# Changing a minibinder one residue at a time against a DinB family protein

A histidine, flanked by other histidines and by aromatic side chains, marks this site on the target, a DinB family protein from Paenibacillus. The binder was a 63-residue minibinder. None of the binders here was made or assayed, so every structure and outcome is computed rather than measured.

Target sequence: MSRIQINQLLLQWDHIWDKEEWTVPVATALEGLTAKEAAWVPPGGANTIWQTLNHMNYYNERLLCRLTGTSFDKPARSTNEGTFGHPGDPEDSEGWQAAVGQAKSIAQDLRTTLAALTDKDLERPYVSSTLGHELPIWIMHDAYHAGQIVLVRKLLGTWRT

Starting binder sequence: NEQLRKVGIDLSDVTTDEELEDAVDIIGMQADMGAAVGNLTQKSANELAALLRKLYKEMKAAQ

Co-folded model of the target and the binder:
Amino acid sequence: MSRIQINQLLLQWDHIWDKEEWTVPVATALEGLTAKEAAWVPPGGANTIWQTLNHMNYYNERLLCRLTGTSFDKPARSTNEGTFGHPGDPEDSEGWQAAVGQAKSIAQDLRTTLAALTDKDLERPYVSSTLGHELPIWIMHDAYHAGQIVLVRKLLGTWRT
Amino acid sequence: NEQLRKVGIDLSDVTTDEELEDAVDIIGMQADMGAAVGNLTQKSANELAALLRKLYKEMKAAQ
């Protein structure tokens, strides 16, 4: 079975999650963050890093459940804004580390699941599209938010200083 | 239906609860990245998702 497209998705996945080259991957963007920094409210009403991570965890768990055929046992959010959740608690180091641990666990499971696919699997319908069309967009979504996380860390003045 | 097609969703492809939630995900992610086909990128993804859920519920009630 051909795996050319799957190998391209895995290349993208690795560079977006934990292999730094041209862009900052999610794992690097989160590295060394404290609960205080994650709960910091940026100027202009932007989401906190903690909210952004909640949002990423929501959608990535949705994708994982969809790909593995398991139930998503959390309530569906009524709004996209609802997926961001509360802004975080600057004193809750344990809660922040749990959110980070969840992100890394989901990402590892997604990589394992993607690695088990073949190019034929990418032809499967996904609503009005195909899995092969939607998966790159999901990967880009994580990269997009990693960029936002790095930006907020720059605004804090603590990014690679 | 026309607004849904602009974001790549054909209502006829949304026939199960799982497909409904997948379609809502697609709408939400387009709103996140500020991308949507057509002039409605500034509209709340919430309104479009609510419309989809309403239409889905109506279709199921008619079965």

The binder's second helix lay across the site, reaching from the target's Arg62 and Arg66 to its His55 and His141. A binder loop met the target's loop at Val127 and Ser128, and the third helix reached the target's Thr79. Each mutant carried one change to the binder and was compared with the best design so far.

## 1. D32H

Binder Asp32, in the second helix, hydrogen-bonded to the target's His55, Asn80 and His141. The predicted consequence of D32H was weakened binding. The mutant had no reliable pose on the target. A bulkier, mostly neutral ring was probably a poor substitute for a carboxylate among histidines.

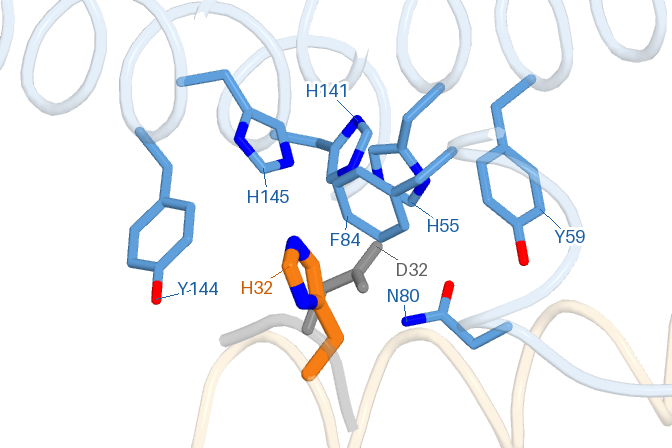
D32H beside the target's His55, Asn80 and His141, with the old side chain in gray, the new one in orange and target residues in blue. In every panel, a dashed line is a polar contact in that particular model; the text follows the consensus of the predictions, so the two can differ.

## 2. I26P

Binder Ile26, also in the second helix, rested against the target's Tyr126 and Val127. For I26P, the predicted outcome was a loss of affinity. No convincing bound arrangement emerged. Proline lacks the backbone NH that a helix needs, so it may have distorted the main binding helix.

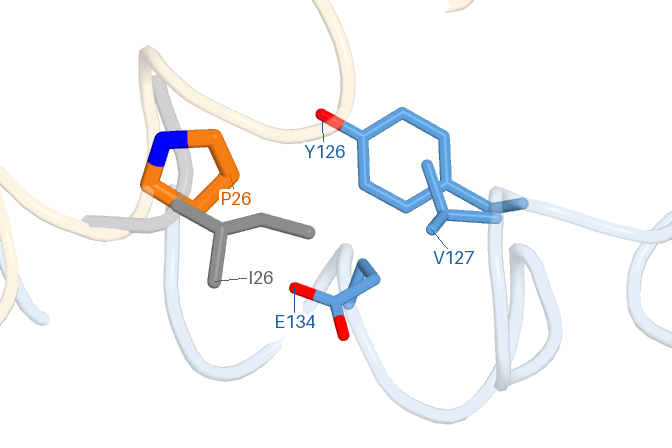
I26P with the target's Tyr126, Val127 and Glu134.

## 3. V14A

Binder Val14, in the loop before the second helix, only grazed the target's Val127. Modeling suggested that V14A loosened binding, and the mutant could not be placed with confidence. So faint a contact does not explain this, though valine may have helped hold the binder's own loop in shape.

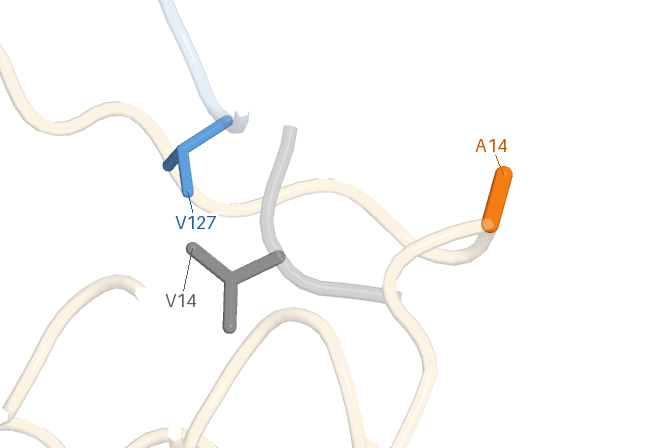
V14A laid onto the earlier design's pose, near the target's Val127.

## 4. G28W

Binder Gly28, in the second helix, made only glancing contact with the target's Tyr59 and Asn80. The predicted interaction benefited from G28W. The tryptophan lay against the target's loop residues Arg77, Ser78 and Thr79, and against Asn80 and Thr83 in the following helix.

The broad ring probably filled space that glycine had left empty. That apparently outweighed the loss of binder Ala23's packing on the target's Val127 and of binder Asp32's backbone hydrogen bond to the target's Tyr144. G28W was carried forward.

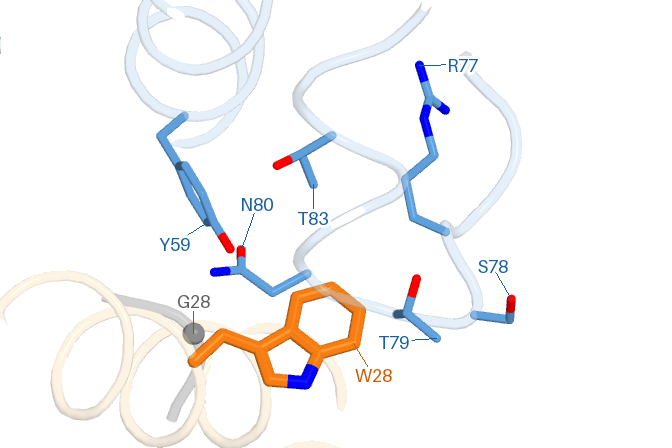
G28W with the target's Arg77, Ser78, Thr79, Asn80 and Thr83.

## 5. D13N

Binder loop residue Asp13 packed against the target's Val127 and Ser128 and hydrogen-bonded to the serine. The binder with D13N was a weaker predicted hit than the best design so far. Asparagine merely brushed both residues, although binder Trp28 gained a backbone hydrogen bond to the target's Asn80. The neutral amide was probably a poorer partner for the serine than the carboxylate had been.

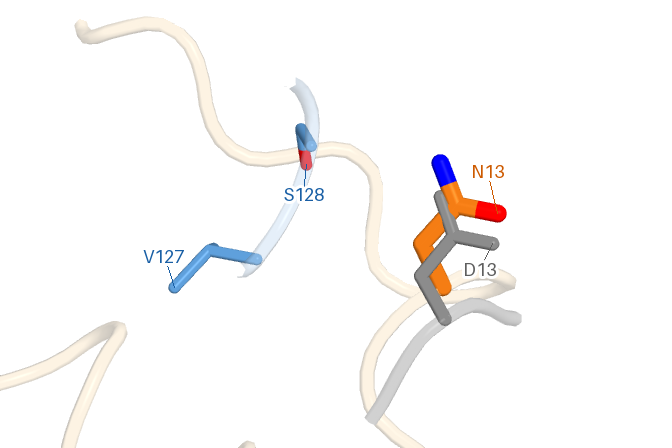
D13N with the target's Val127 and Ser128.

## 6. D32G

In the design carrying Trp28, binder Asp32 hydrogen-bonded to the target's His55, His141 and His145. The computed consequence of D32G was weakened binding. Glycine lost those bonds and only skimmed the target's Asn80, Tyr144 and His145. New contacts from binder Asp25, Trp28 and Met33 did not compensate, probably because the histidines had lost their partner.

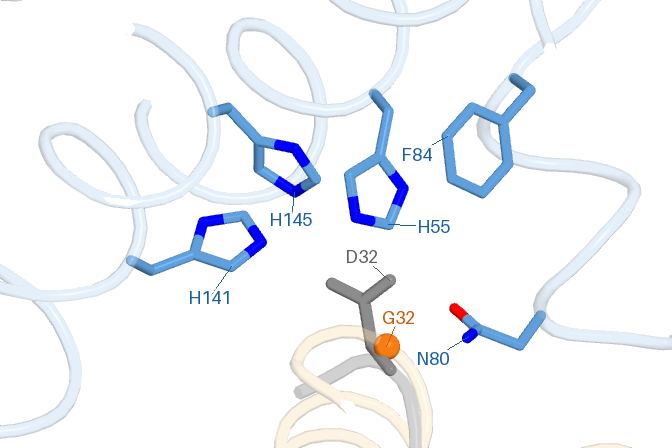
D32G with the target's His55, His141 and His145.

## 7. A23M

Binder Ala23, in the second helix, was by now only just in contact with the target's Val127. The predicted outcome for A23M was a loss of affinity. The model found no dependable pose. There may have been too little room for methionine, but the contacts did not establish a cause.

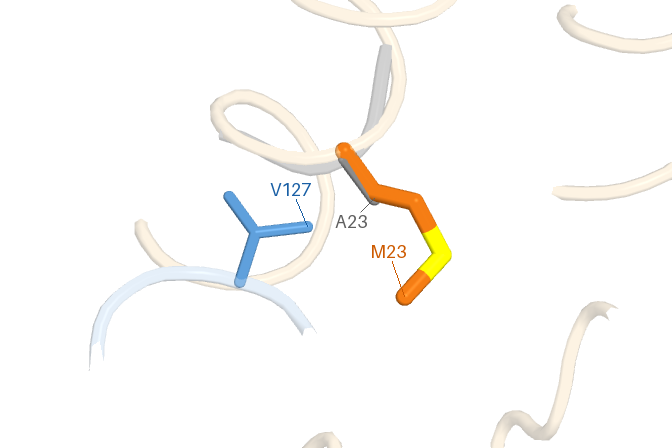
A23M near the target's Val127.

## 8. E18A

Binder Glu18, early in the second helix, lay against the target's Arg66 and formed a salt bridge with it. The modeled complex suggested that E18A left binding about the same. Alanine hardly reached the arginine, and binder Met33 lost its packing on the target's Met140. The bridge seemed dispensable, perhaps because binder Asp22 also paired with that arginine. The change was not kept.

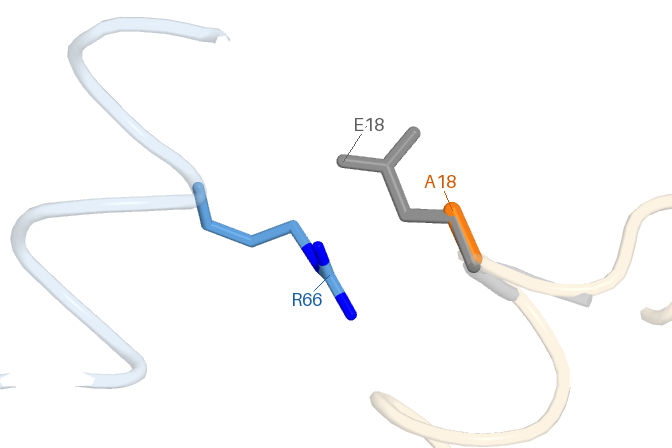
E18A with the target's Arg66.

## 9. D22Y

Binder Asp22, in the second helix, formed salt bridges with the target's Arg62 and Arg66 and packed against its Tyr126. The predicted interaction suffered with D22Y. Tyrosine touched the target's Arg66, Tyr126, Val127 and Trp138 and hydrogen-bonded to its Glu134 and Trp138.

However, the salt bridges at this position were gone, and binder Ile26 lost its hold on the target's Tyr126 and Val127. The ring probably gave up useful charge pairing and displaced a neighbor. A new bridge from binder Glu21 to the target's Arg62 was not enough to offset this.

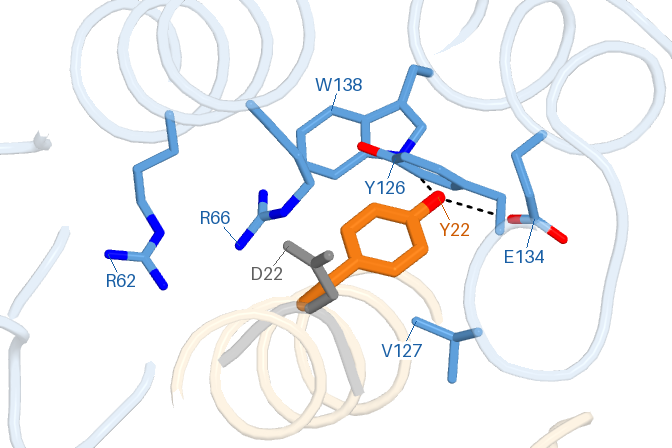
D22Y with the target's Arg62, Arg66, Tyr126, Glu134 and Trp138.

## 10. D32E

Binder Asp32 still hydrogen-bonded to the target's His55, His141 and His145. The binder with D32E was a predicted hit comparable to the best design so far. Glutamate preserved those bonds, and its backbone hydrogen-bonded to the target's Tyr144. The site apparently accepted a longer side chain when the carboxylate remained. Aspartate was retained.

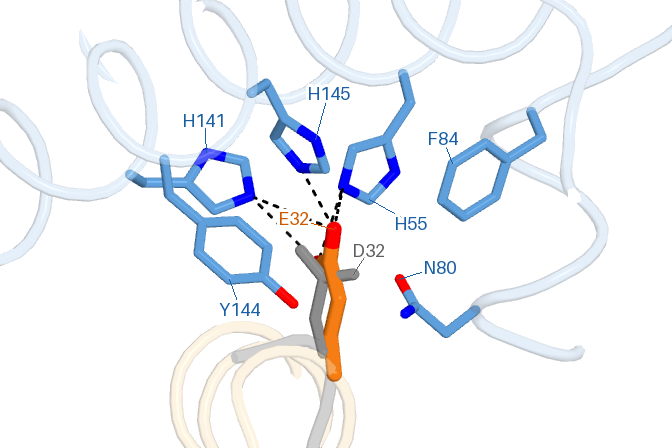
D32E with the target's His55, His141, Tyr144 and His145.

## 11. D25L

Binder Asp25, in the second helix, packed against the target's Tyr59 and Arg62 and formed a salt bridge with the arginine. The predicted consequence of D25L was greatly strengthened binding. Leucine kept the packing and extended it to the target's Trp138. Nearby, binder Asp22 gained packing on the target's Arg66 and a hydrogen bond to its Tyr126, while binder Glu18 gained a backbone hydrogen bond to its Arg62.

Burying a charge beside aromatic rings costs it its water, so a nonpolar side chain probably suited this spot much better, even without the salt bridge. D25L was carried forward alongside G28W.

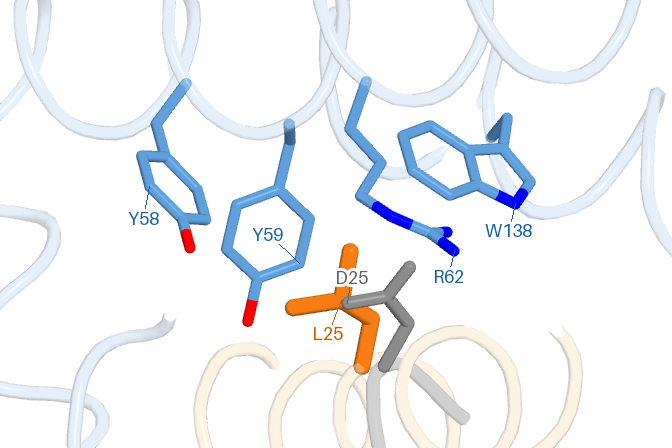
D25L with the target's Tyr59, Arg62 and Trp138.

## 12. N46D

Binder Asn46, in the third helix, touched the target's Thr79 and hydrogen-bonded to its Glu81 and to the backbone of its Asn80. For N46D, the predicted outcome was essentially no change in affinity. Aspartate lost the bond to the glutamate but kept the other contacts, which suggested that those mattered more. The change was not adopted.

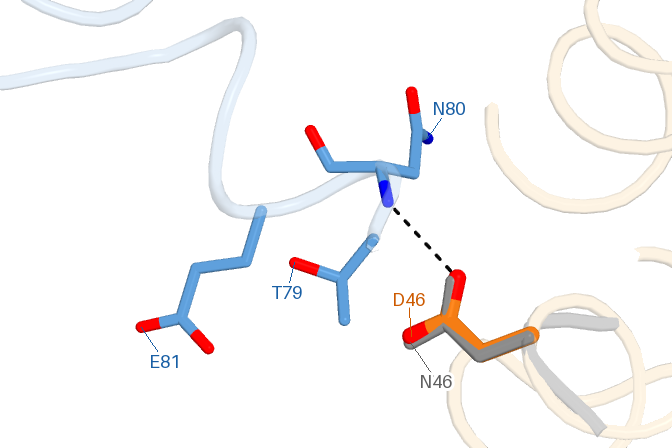
N46D with the target's Thr79, Asn80 and Glu81.

## 13. M33Q

Binder Met33, in the second helix, lay against the target's His141 and Tyr144. The modeled complex suggested that M33Q loosened binding relative to the best design so far. Glutamine kept the histidine contact but lost the tyrosine, while binder Gln42 gained contact with the target's Glu81. A polar amide probably covered the aromatic surface less well than methionine did.

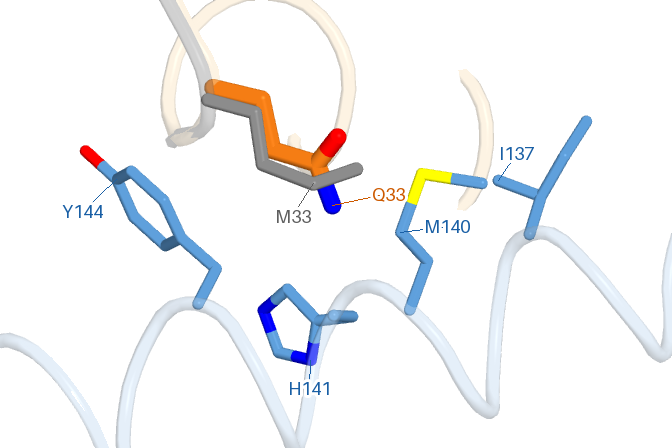
M33Q with the target's His141 and Tyr144.

## 14. M29E

Binder Met29, in the second helix, nestled among the target's Tyr59, Ile137, Trp138 and His141. The predicted interaction suffered severely with M29E. Glutamate retained only the histidine contact, and binder Ile26 drew away from the target's Glu134. The likely cause was a charge placed in a largely hydrophobic pocket.

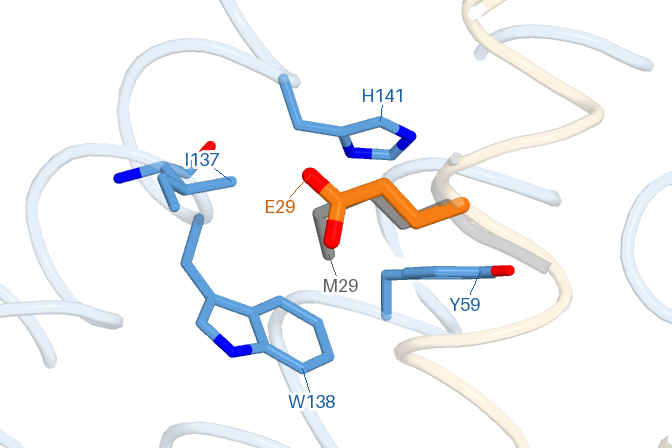
M29E with the target's Tyr59, Ile137, Trp138 and His141.

## 15. N46Y

Binder Asn46 again started in contact with the target's Thr79, Asn80 and Glu81. The binder with N46Y was a much weaker predicted hit than the best design so far. Tyrosine made no lasting contact with the target, and binder Gln42 lost its hydrogen bond to the target's Asn80. Since aspartate had been tolerated, the position probably needed a compact polar group able to reach the target's backbone.

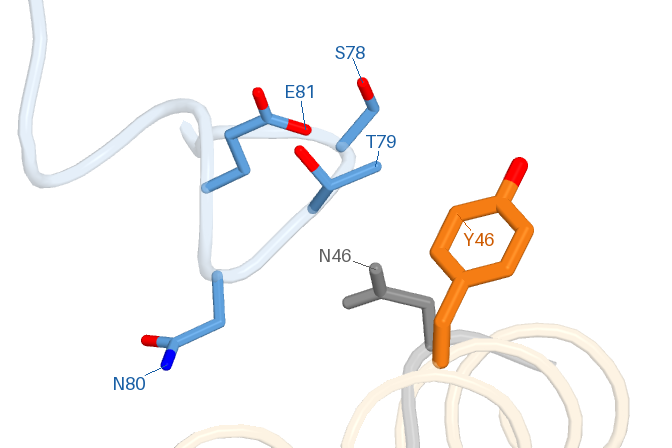
N46Y with the target's Thr79, Asn80 and Glu81.

## 16. T15K

Binder loop residue Thr15 had no persistent contact with the target. The computed consequence of T15K was preserved binding. Lysine likewise stayed clear, as expected for a position outside the interface. Threonine was retained.

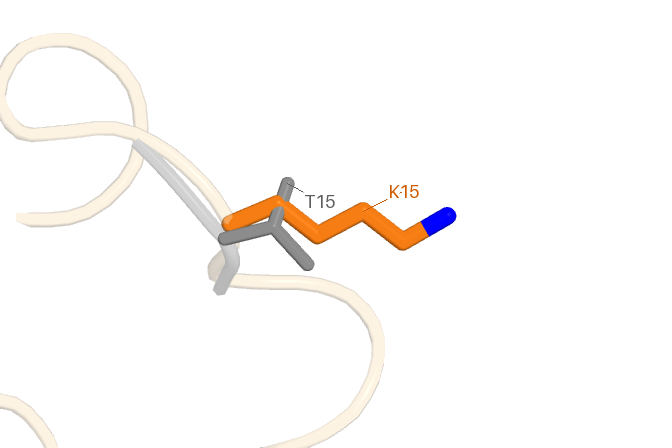
T15K, with no target residue close enough to be drawn.

## 17. D32Q

In the design carrying Leu25 and Trp28, binder Asp32 hydrogen-bonded to the target's His55, Asn80 and His141, and through its backbone to Tyr144. The predicted outcome for D32Q was a large loss of affinity. No trustworthy pose was obtained. Glutamine is about the size of the glutamate tolerated earlier, so the missing negative charge was the likely cause, consistent with the histidine and glycine mutants.

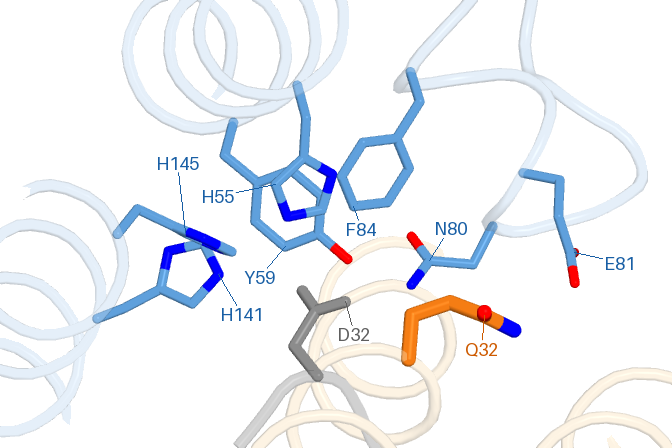
D32Q laid onto the earlier design's pose, with the target's His55, Asn80, His141 and His145.

## 18. I26M

Binder Ile26 packed against the target's Tyr126, Val127 and Glu134. The modeled complex suggested that I26M did not appreciably change binding. Methionine lost the glutamate contact but still covered the tyrosine and valine. Unlike proline, it apparently supplied nonpolar surface while leaving the helix intact. The change was not kept.

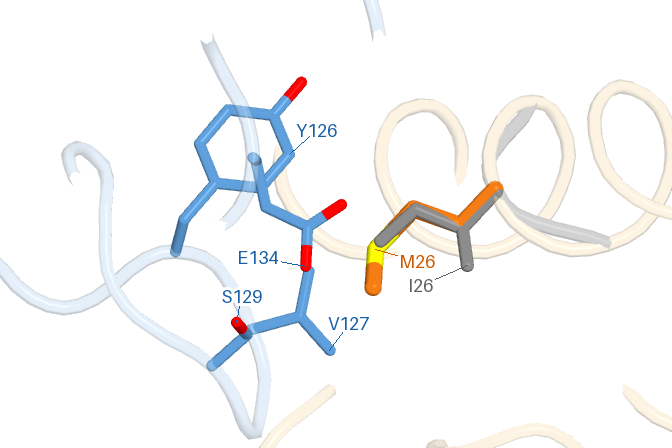
I26M with the target's Tyr126, Val127 and Glu134.

## The final design

The best design overall carried G28W and D25L. It was predicted to bind far better than the starting binder, and its interface was modeled with confidence.

Final binder sequence: NEQLRKVGIDLSDVTTDEELEDAVLIIWMQADMGAAVGNLTQKSANELAALLRKLYKEMKAAQ

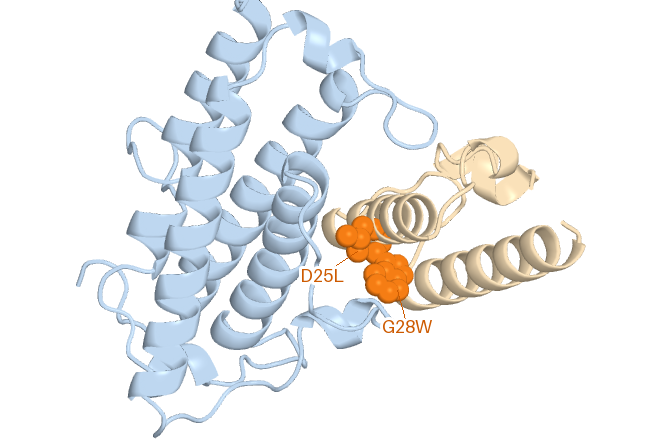
The final complex, with the target in pale blue, the binder in pale orange and the changed side chains, Leu25 and Trp28, as orange spheres.

## What this target wants from a binder

The predictions favored a helix with a hydrophobic middle and acidic groups on either side. Binder Leu25 and Met29 covered the target's Tyr59 and Trp138, and binder Met33 covered its His141 and Tyr144. Binder position 26 accepted isoleucine or methionine against the target's Tyr126 and Val127, while tryptophan at position 28 reached the target's stretch from Arg77 to Thr83.

The favored polar groups were aspartate or glutamate at binder position 32 for the target's histidines, Asp22 for its arginines and Asp13 for its Ser128. Asparagine or aspartate suited binder position 46, next to the target's Asn80 backbone. Binder positions 15 and 18 tolerated the changes tried.

The predictions argued against acidic side chains at binder positions 25 and 29, a polar amide at 33, and removing the carboxylate at 13, 22 or 32. They also disfavored proline at 26, added bulk at 23 or 46, and trimming Val14. New contacts alone did not ensure better predicted binding, which seemed to depend on matching each side chain to the target chemistry around it.